A tyrosine on one of the target's helices sits amid this binding site, with charged side chains and nonpolar patches around it. The target is an Rrf2 family transcriptional regulator from Candidatus Sungbacteria, possibly a single domain of it, and the binder is a nanobody. All structures and binding outcomes here are computed, with no measurement behind them.

Target sequence: MRHSKESKGMRRKIDYAIILVDRLKRAKELFVDVSVVAHESLLPYAFLEKVAQELKRKGLLESKRGAGGGYRLAKTHRKVSTGEIINLFYRPYEVCPLLRNKKGR

Starting nanobody: QVQLVESGGGLVQPRGSLRLSCAASGFTVKNSFMSWYRQAPGKEREMVSTINGDDDKSNYSDSVKGRFTISRDNAKNTVYLHMNSLKPEDTAVYYCNAGGLQNGPWGQGTQVTVSS

The two are predicted to dock like this:
């Protein structure tokens, strides 16, 4: 209950991250401008851009500046699961366990 | 097993109204990002409305803004699309979607036909 109340902003961030990553999976190796994703999915551009930057900081996405730029999934994460995305936001303290785990499926 | 079942479509005159329903099973619509799409003949499926999981804020495509309203009823595990001031251009099969996942699941949809 307390968790669900105080995690409302986190849940939106996760929902938007899932939508963004789903769209980037379909683009394969191409970079996609966040404005395109925001328009297609009826998401607020500024918030989606913050989500993209956070996923880049976490190593899931990479970016390219200029014409034809935007974001794409990092090569090693093109098959990232929804569960793995959720874990990126709920496990800020336990970064290293993923190196040894089998849950990564 | 996640299922989404759309209903409430039909034939309606211009400027008429309809309410579409999306009954969900296998997950809870409460706190879920939910959306409505439509697909007109010969066109790509397009998102027309969304409702956030955390604050129930809604967004709409320009083509339906001011005419359509998305809502949820958590007790019935159901999402609605209230459509007013319908136009022939709104003729399409309407689908609901959970979580923004394009790969599904999708129901069979519900046909809305606005006579010209």
């Amino acid at each position: 209950m307390r968790h669900s109340k105080e995690s409302k902003g986190m849940r939106r961030k996760i929902d938007y991250a899932i939508i963004l990553v789903d769209r980037l999976k379909r683009a394969k190796e191409l970079f996609v401008d966040v404005s395109v994703v925001a328009h297609e999915s009826l998401l607020p551009y500024a918030f989606l851009e913050k989500v993209a930057q956070e996923l880049k900081r976490k190593g899931l996405l990479e970016s390219k500046r200029g014409a034809g730029g935007g974001y794409r999934l990092a090569k090693t994460h093109r098959k990232v699961s929804t569960g793995e995305i959720i874990n990126l936001f709920y496990r800020p303290y336990e970064v290293c366990p993923l190196l040894r785990n089998k849950k990564g499926r | 097993q996640v299922q989404l079942v759309e209903s409430g479509g039909g034939l309606v005159q211009p400027r008429g109204s309809l309410r579409l329903s999306c009954a969900a099973s296998g997950f809870t619509v409460k706190n879920s990002f939910m959306s409505w799409y439509r697909q007109a003949p010969g066109k790509e499926r397009e998102m027309v409305s969304t409702i956030n999981g955390d604050d129930d804020k809604s967004n709409y495509s320009d083509s339906v803004k001011g005419r359509f309203t998305i809502s949820r009823d958590n007790a019935k595990n159901t999402v609605y699309l209230h459509m007013n001031s319908l136009k022939p251009e709104d003729t399409a099969v309407y689908y609901c979607n959970a979580g923004g996942l394009q790969n599904g699941p999708w129901g069979q949809g519900t046909q809305v036909t606005v006579s010209s």

Numbering runs sequentially along each chain and follows no antibody scheme. The tyrosine is the target's Tyr16. At the start, the binder's CDR1 lies over it and nearby Ile19, CDR2 reaches Arg12 and Leu42, and CDR3 meets Ile18, Asp22 and Arg26. Each step edits the parent sequence, meaning the best binder so far. Edited residues are always the binder's, and the partners they touch are the target's.

The first step is Gly53Tyr in CDR2, where the glycine only grazes Asp15. In summary, the prediction is a large setback. No reliable pose emerges, perhaps because the loop has no room for a ring or needs glycine's backbone freedom.

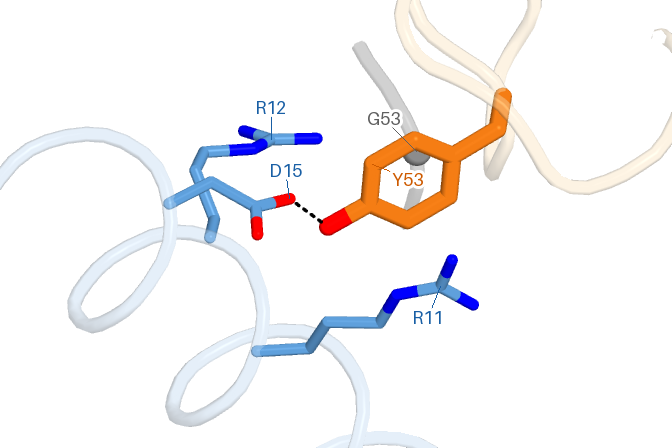
Gly53Tyr near Arg11, Arg12 and Asp15, with the old side chain gray, the new one orange and target residues blue. Each close-up shows one of several predicted models, with close polar atoms joined by dashes; the discussion ignores those that don't recur across predictions.

Thr50Lys changes a CDR2 threonine that rests against Leu42. Predicted affinity increases, and this variant becomes the parent sequence. The lysine keeps Leu42 and adds a hydrogen bond to Tyr16, while the binder's Phe33 loses touch with Asp15. Lysine's length probably lets its carbon chain cover the leucine while its amine reaches the tyrosine.

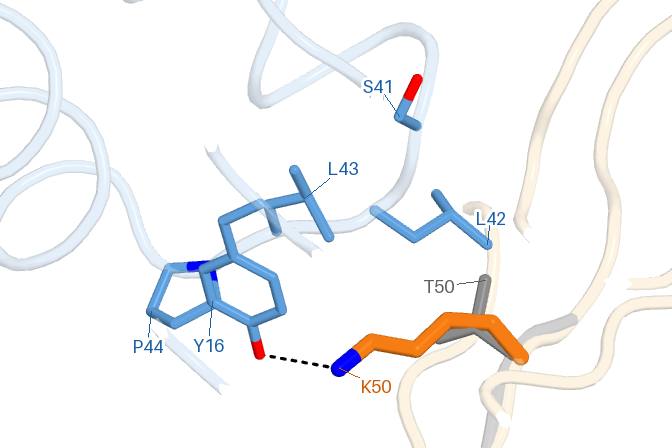
Thr50Lys with Tyr16 and Leu42, the old binder laid onto the new pose.

Asn52Val replaces a CDR2 asparagine that hydrogen-bonds to Tyr16. The variant is predicted to perform far worse than the parent sequence. Its placement on the target becomes uncertain, plausibly because valine has no polar group to offer the tyrosine.

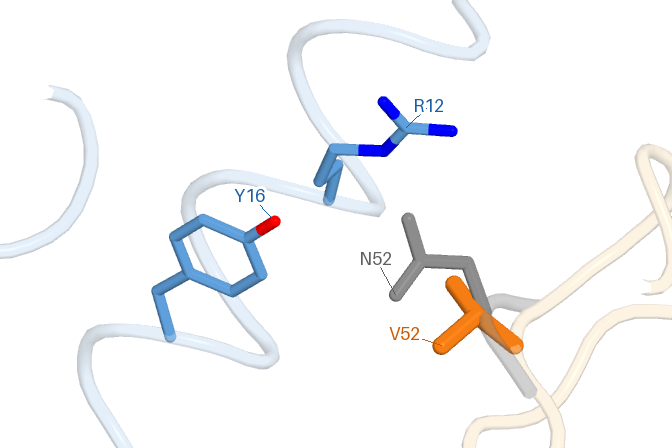
Asn52Val beside Arg12 and Tyr16.

Pro105Ala alters a CDR3 proline with no steady target contact. Once it is introduced, the modelled interaction weakens sharply. Alanine makes no steady contact either, but the pose shifts: the binder's Leu101 trades Asp22 for Ile86, and its Gln102 loses Asp22 and Arg26. The proline's rigid ring may hold CDR3 in shape.

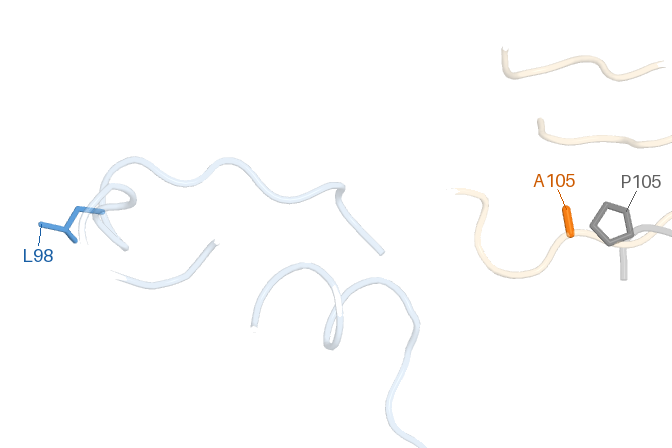
Pro105Ala with the target's Leu98.

Pro105Asp puts a charge at the same non-contacting position. If it is made, binding is likely to be much poorer. The aspartate finds no lasting partner and the pose again moves, pulling the binder's Leu101 off Ile18 and its Gln102 off Asp22 and Arg26. Such similar results from unlike side chains point to the missing proline as the cause.

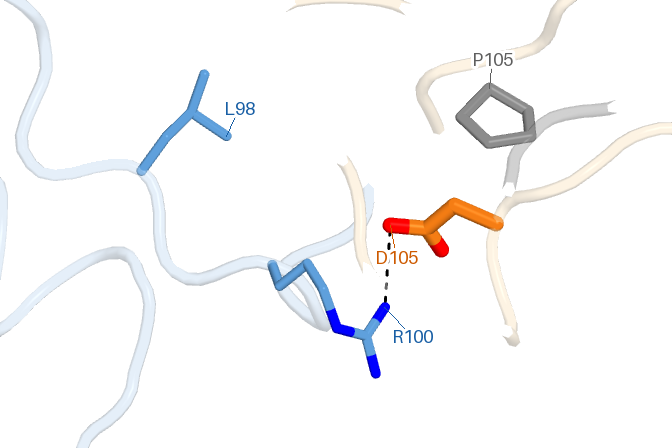
Pro105Asp with the target's Leu98 and Arg100.

Asp54Thr replaces a CDR2 aspartate that lies against Lys8 and Arg12 and forms a salt bridge with the latter. Predicted binding after the edit is much weaker. The complex cannot be modelled with confidence, and neutral threonine is presumably a poor substitute in such a basic patch.

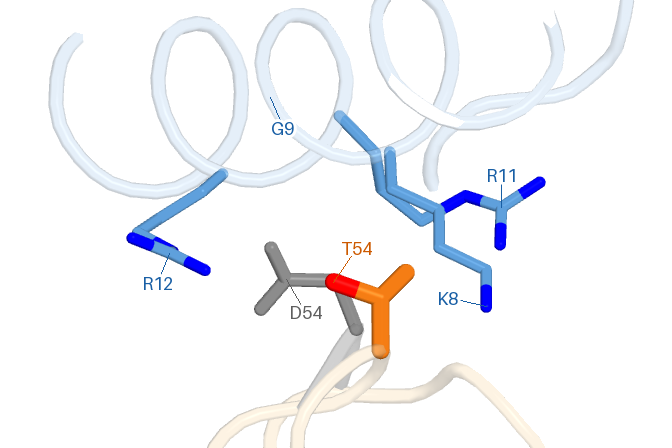
Asp54Thr near Lys8, Arg11 and Arg12, the variant laid onto the earlier design's pose.

Phe33Pro edits CDR1, where the phenyl ring nestles among Tyr16, Ile19 and Leu43. The computed result is a major setback, with no dependable pose. Proline probably leaves this nonpolar surface uncovered and may also distort the backbone.

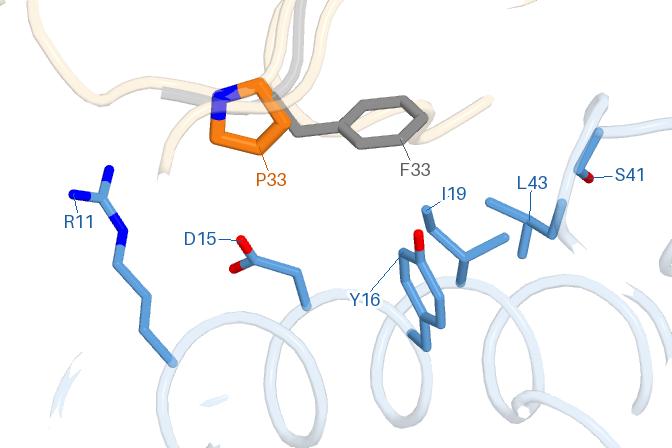
Phe33Pro facing Tyr16, Ile19 and Leu43.

Gln102Pro changes a CDR3 glutamine that leans on Arg26 and hydrogen-bonds through its backbone to Asp22. Predicted affinity falls far below that of the parent sequence, and no convincing pose is found. Proline lacks the backbone NH that would donate to a carboxylate, which may explain the loss.

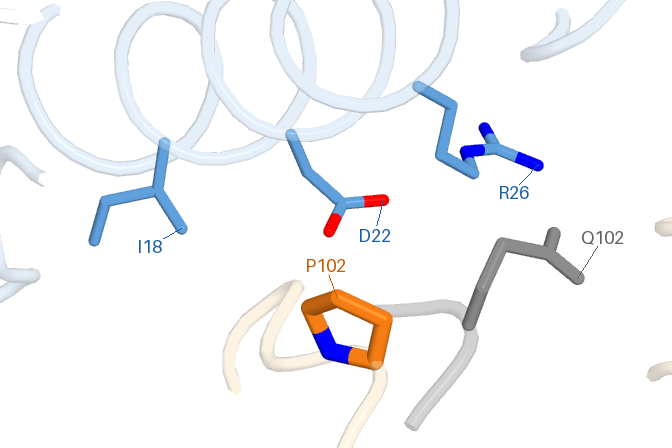
Gln102Pro near Asp22 and Arg26.

Asn59Tyr enlarges a CDR2 residue that touches Leu42. Against the target, the variant is expected to do far worse than the parent sequence. Its docking is uncertain, so no contacts explain the result, though the ring may simply be too bulky here.

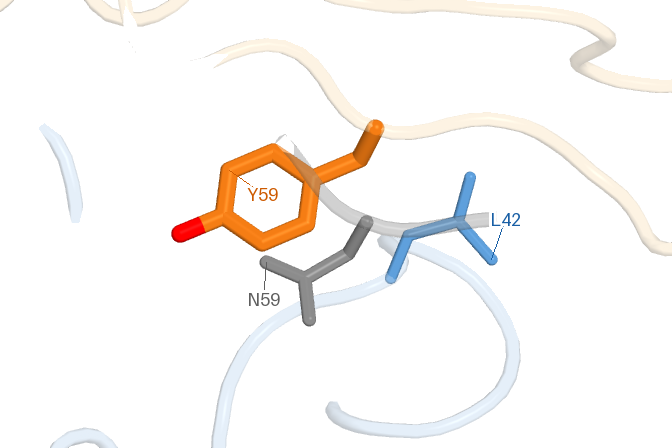
Asn59Tyr beside Leu42.

Asp54Asn keeps the shape of the aspartate that meets Lys8 and pairs with Arg12, but removes its charge. With it, the predicted interaction weakens greatly. The asparagine merely brushes Lys8 and Arg11, the salt bridge is gone, and the binder's Phe33 slips off Tyr16. So close a substitution suggests that the charge itself matters.

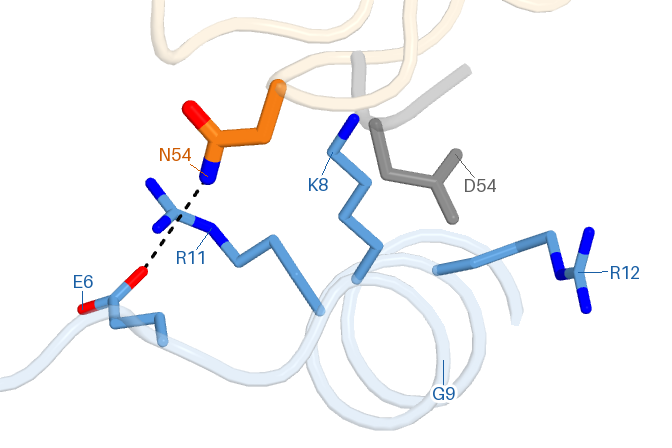
Asp54Asn near Lys8, Arg11 and Arg12.

Asp54Arg reverses the charge facing Lys8 and Arg12. Binding is likely to be far poorer, and the model settles on no trustworthy pose. Repulsion from these basic residues is plausible, and all the replacements tried here share the loss of the carboxylate.

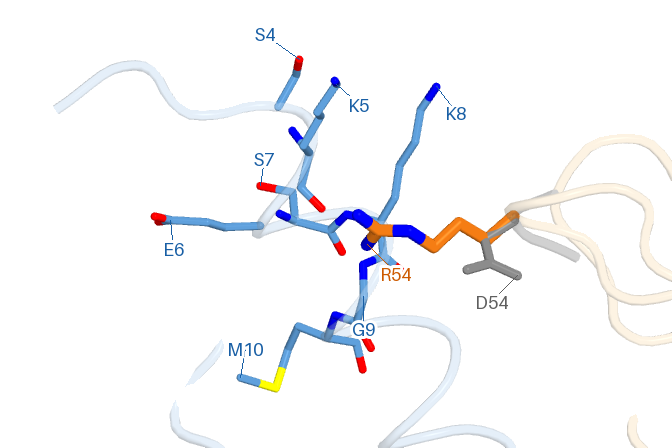
Asp54Arg near the target's Lys5, Glu6 and Lys8, the variant laid onto the earlier design's pose.

Gly100Leu adds a side chain in CDR3, where the glycine has only slight contact with Ile19. Computed binding afterward is much weaker. The leucine does press against Asp15, Ile18 and Ile19, so contacts alone do not account for the drop. Strain in the loop, or a greasy group crowding the charged Asp15, could outweigh the extra packing.

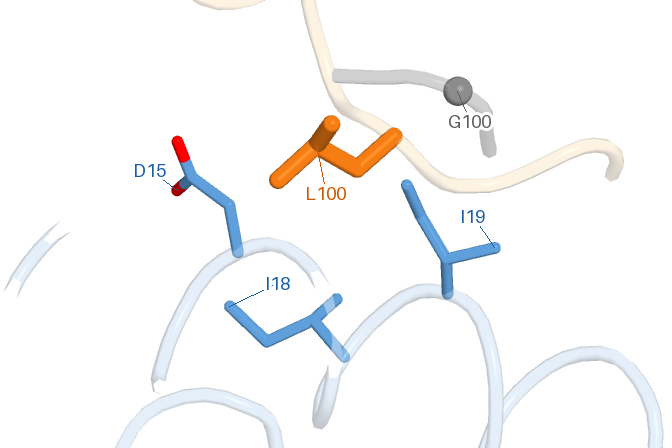
Gly100Leu with Asp15, Ile18 and Ile19.

Asp55Ser replaces the other CDR2 aspartate that forms a salt bridge with Arg12. The prediction amounts to a large setback. Serine holds no steady contact with the target, which suggests that the neighboring Asp54 of the binder cannot satisfy this arginine alone.

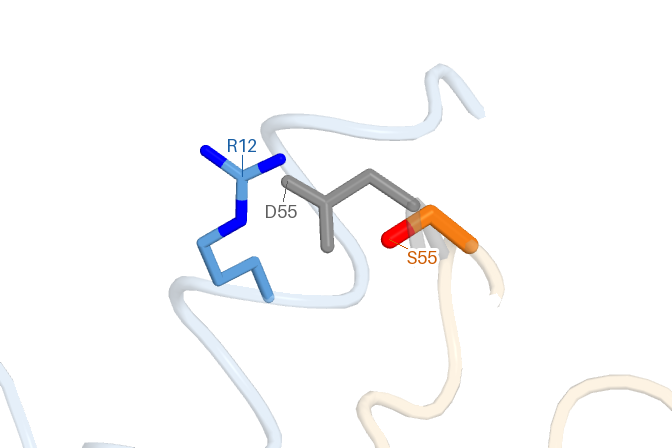
Asp55Ser beside Arg12.

Phe33Leu swaps the ring lying on Tyr16, Ile19 and Leu43 for a branched aliphatic group. Predicted affinity roughly matches the parent sequence, which keeps its phenylalanine. The leucine contacts Asp15, Tyr16 and Ile19, and the binder's Lys50 picks up Leu43. Nonpolar bulk therefore seems to count for more than aromaticity.

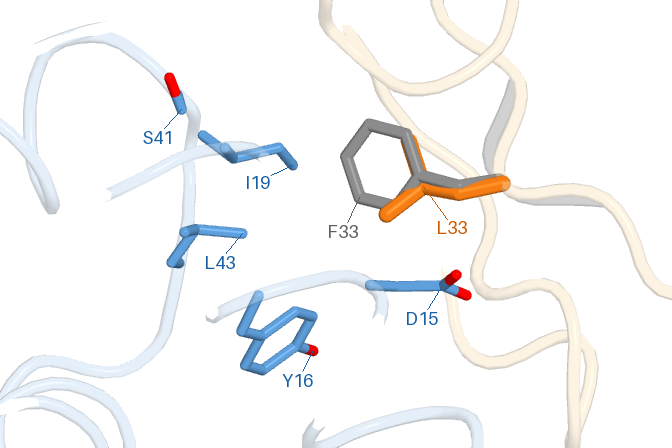
Phe33Leu with Asp15, Tyr16, Ile19 and Leu43.

Phe33Thr tries a small polar residue in place of the same ring over Tyr16, Ile19 and Leu43. This variant performs far worse in the prediction, with no credible binding mode. Threonine is probably too short and too polar to cover the patch as leucine can.

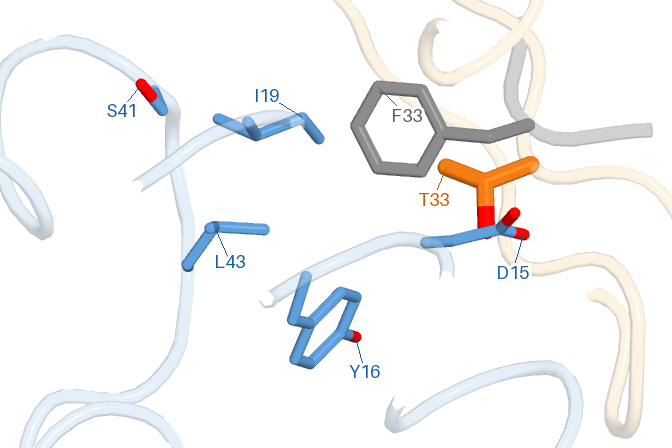
Phe33Thr facing Tyr16, Ile19 and Leu43.

Leu101Val shortens a CDR3 leucine that sits against Ile18 and Asp22. Once it is introduced, the modelled interaction strengthens, and the variant, still carrying Lys50, becomes the parent sequence. Valine touches the same residues, so the contacts leave the gain unexplained. Its compact, less flexible side chain may fit the helix surface more easily.

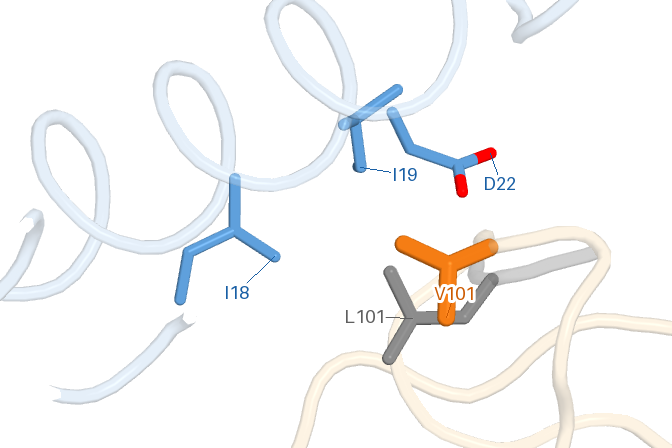
Leu101Val with Ile18, Ile19 and Asp22.

Gly53Leu revisits the CDR2 glycine, which now skims Arg11 and Asp15. If the edit is made, binding is expected to be much poorer. As with tyrosine, no reliable pose results, consistent with a need for either very little bulk or a flexible backbone.

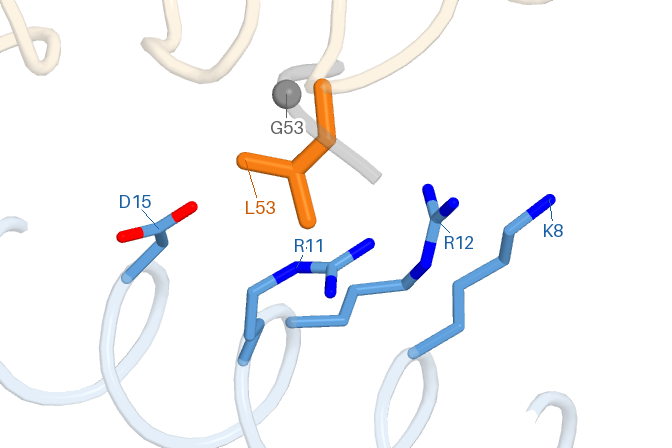
Gly53Leu near Arg11, Arg12 and Asp15.

Phe33His exchanges the ring now contacting Asp15, Tyr16, Ile19 and Leu43 for an imidazole. Predicted binding is far weaker, and the binder's position is left unresolved. Histidine is aromatic but polar, so with the proline, threonine and leucine variants it supports a preference for a large hydrophobic side chain.

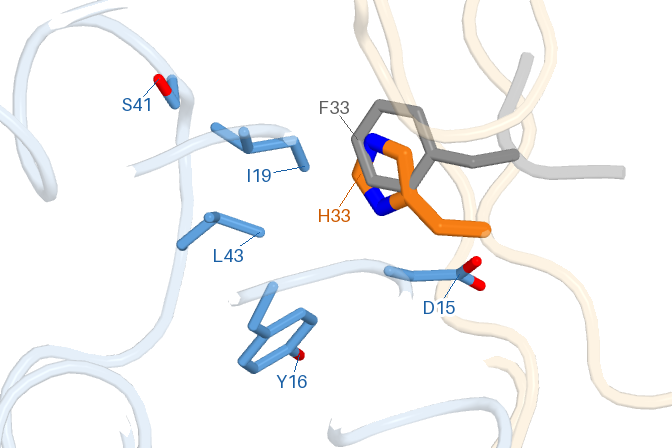
Phe33His with Asp15, Tyr16, Ile19 and Leu43.

The best design carries Thr50Lys and Leu101Val. It is predicted to bind far better than the starting nanobody, and its interface is modelled with confidence.

Final nanobody: QVQLVESGGGLVQPRGSLRLSCAASGFTVKNSFMSWYRQAPGKEREMVSKINGDDDKSNYSDSVKGRFTISRDNAKNTVYLHMNSLKPEDTAVYYCNAGGVQNGPWGQGTQVTVSS

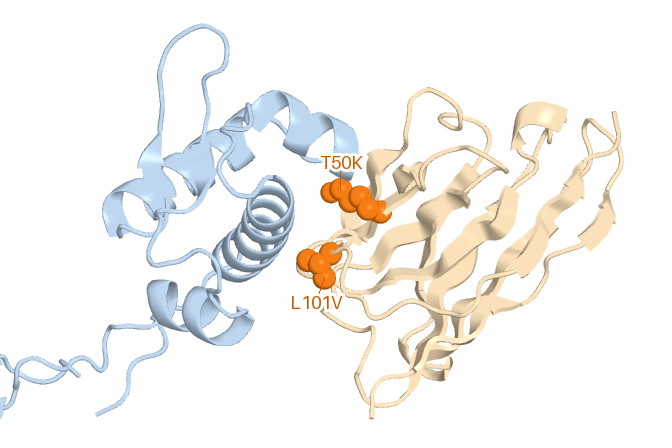
The whole final complex, with the target pale blue, the binder pale orange and the side chains that differ from the start as orange spheres.

For this target, the predictions favor negative charge facing Arg12, supplied by the binder's Asp54 and Asp55, and hydrogen-bond partners for Tyr16, supplied by Lys50 and Asn52. They favor a large nonpolar residue at binder position 33, phenylalanine or leucine, over Tyr16 and Ile19. In CDR3 they prefer valine to leucine at 101, against Ile18 and Asp22, and a residue at 102 whose backbone can bond to Asp22. The binder's Asn31 on Arg11 and its framework Met47 on Ser41 and Leu42 also contribute contacts in the final model, though neither is tested by an edit.

The predictions disfavor bulk at the binder's Gly53, Asn59 and Gly100, even where it adds packing, along with proline or polar residues at 33, proline at 102, and any loss of the acidic charges at 54 and 55. They also favor keeping Pro105, which appears to support the CDR3 contacts without steadily touching the target itself.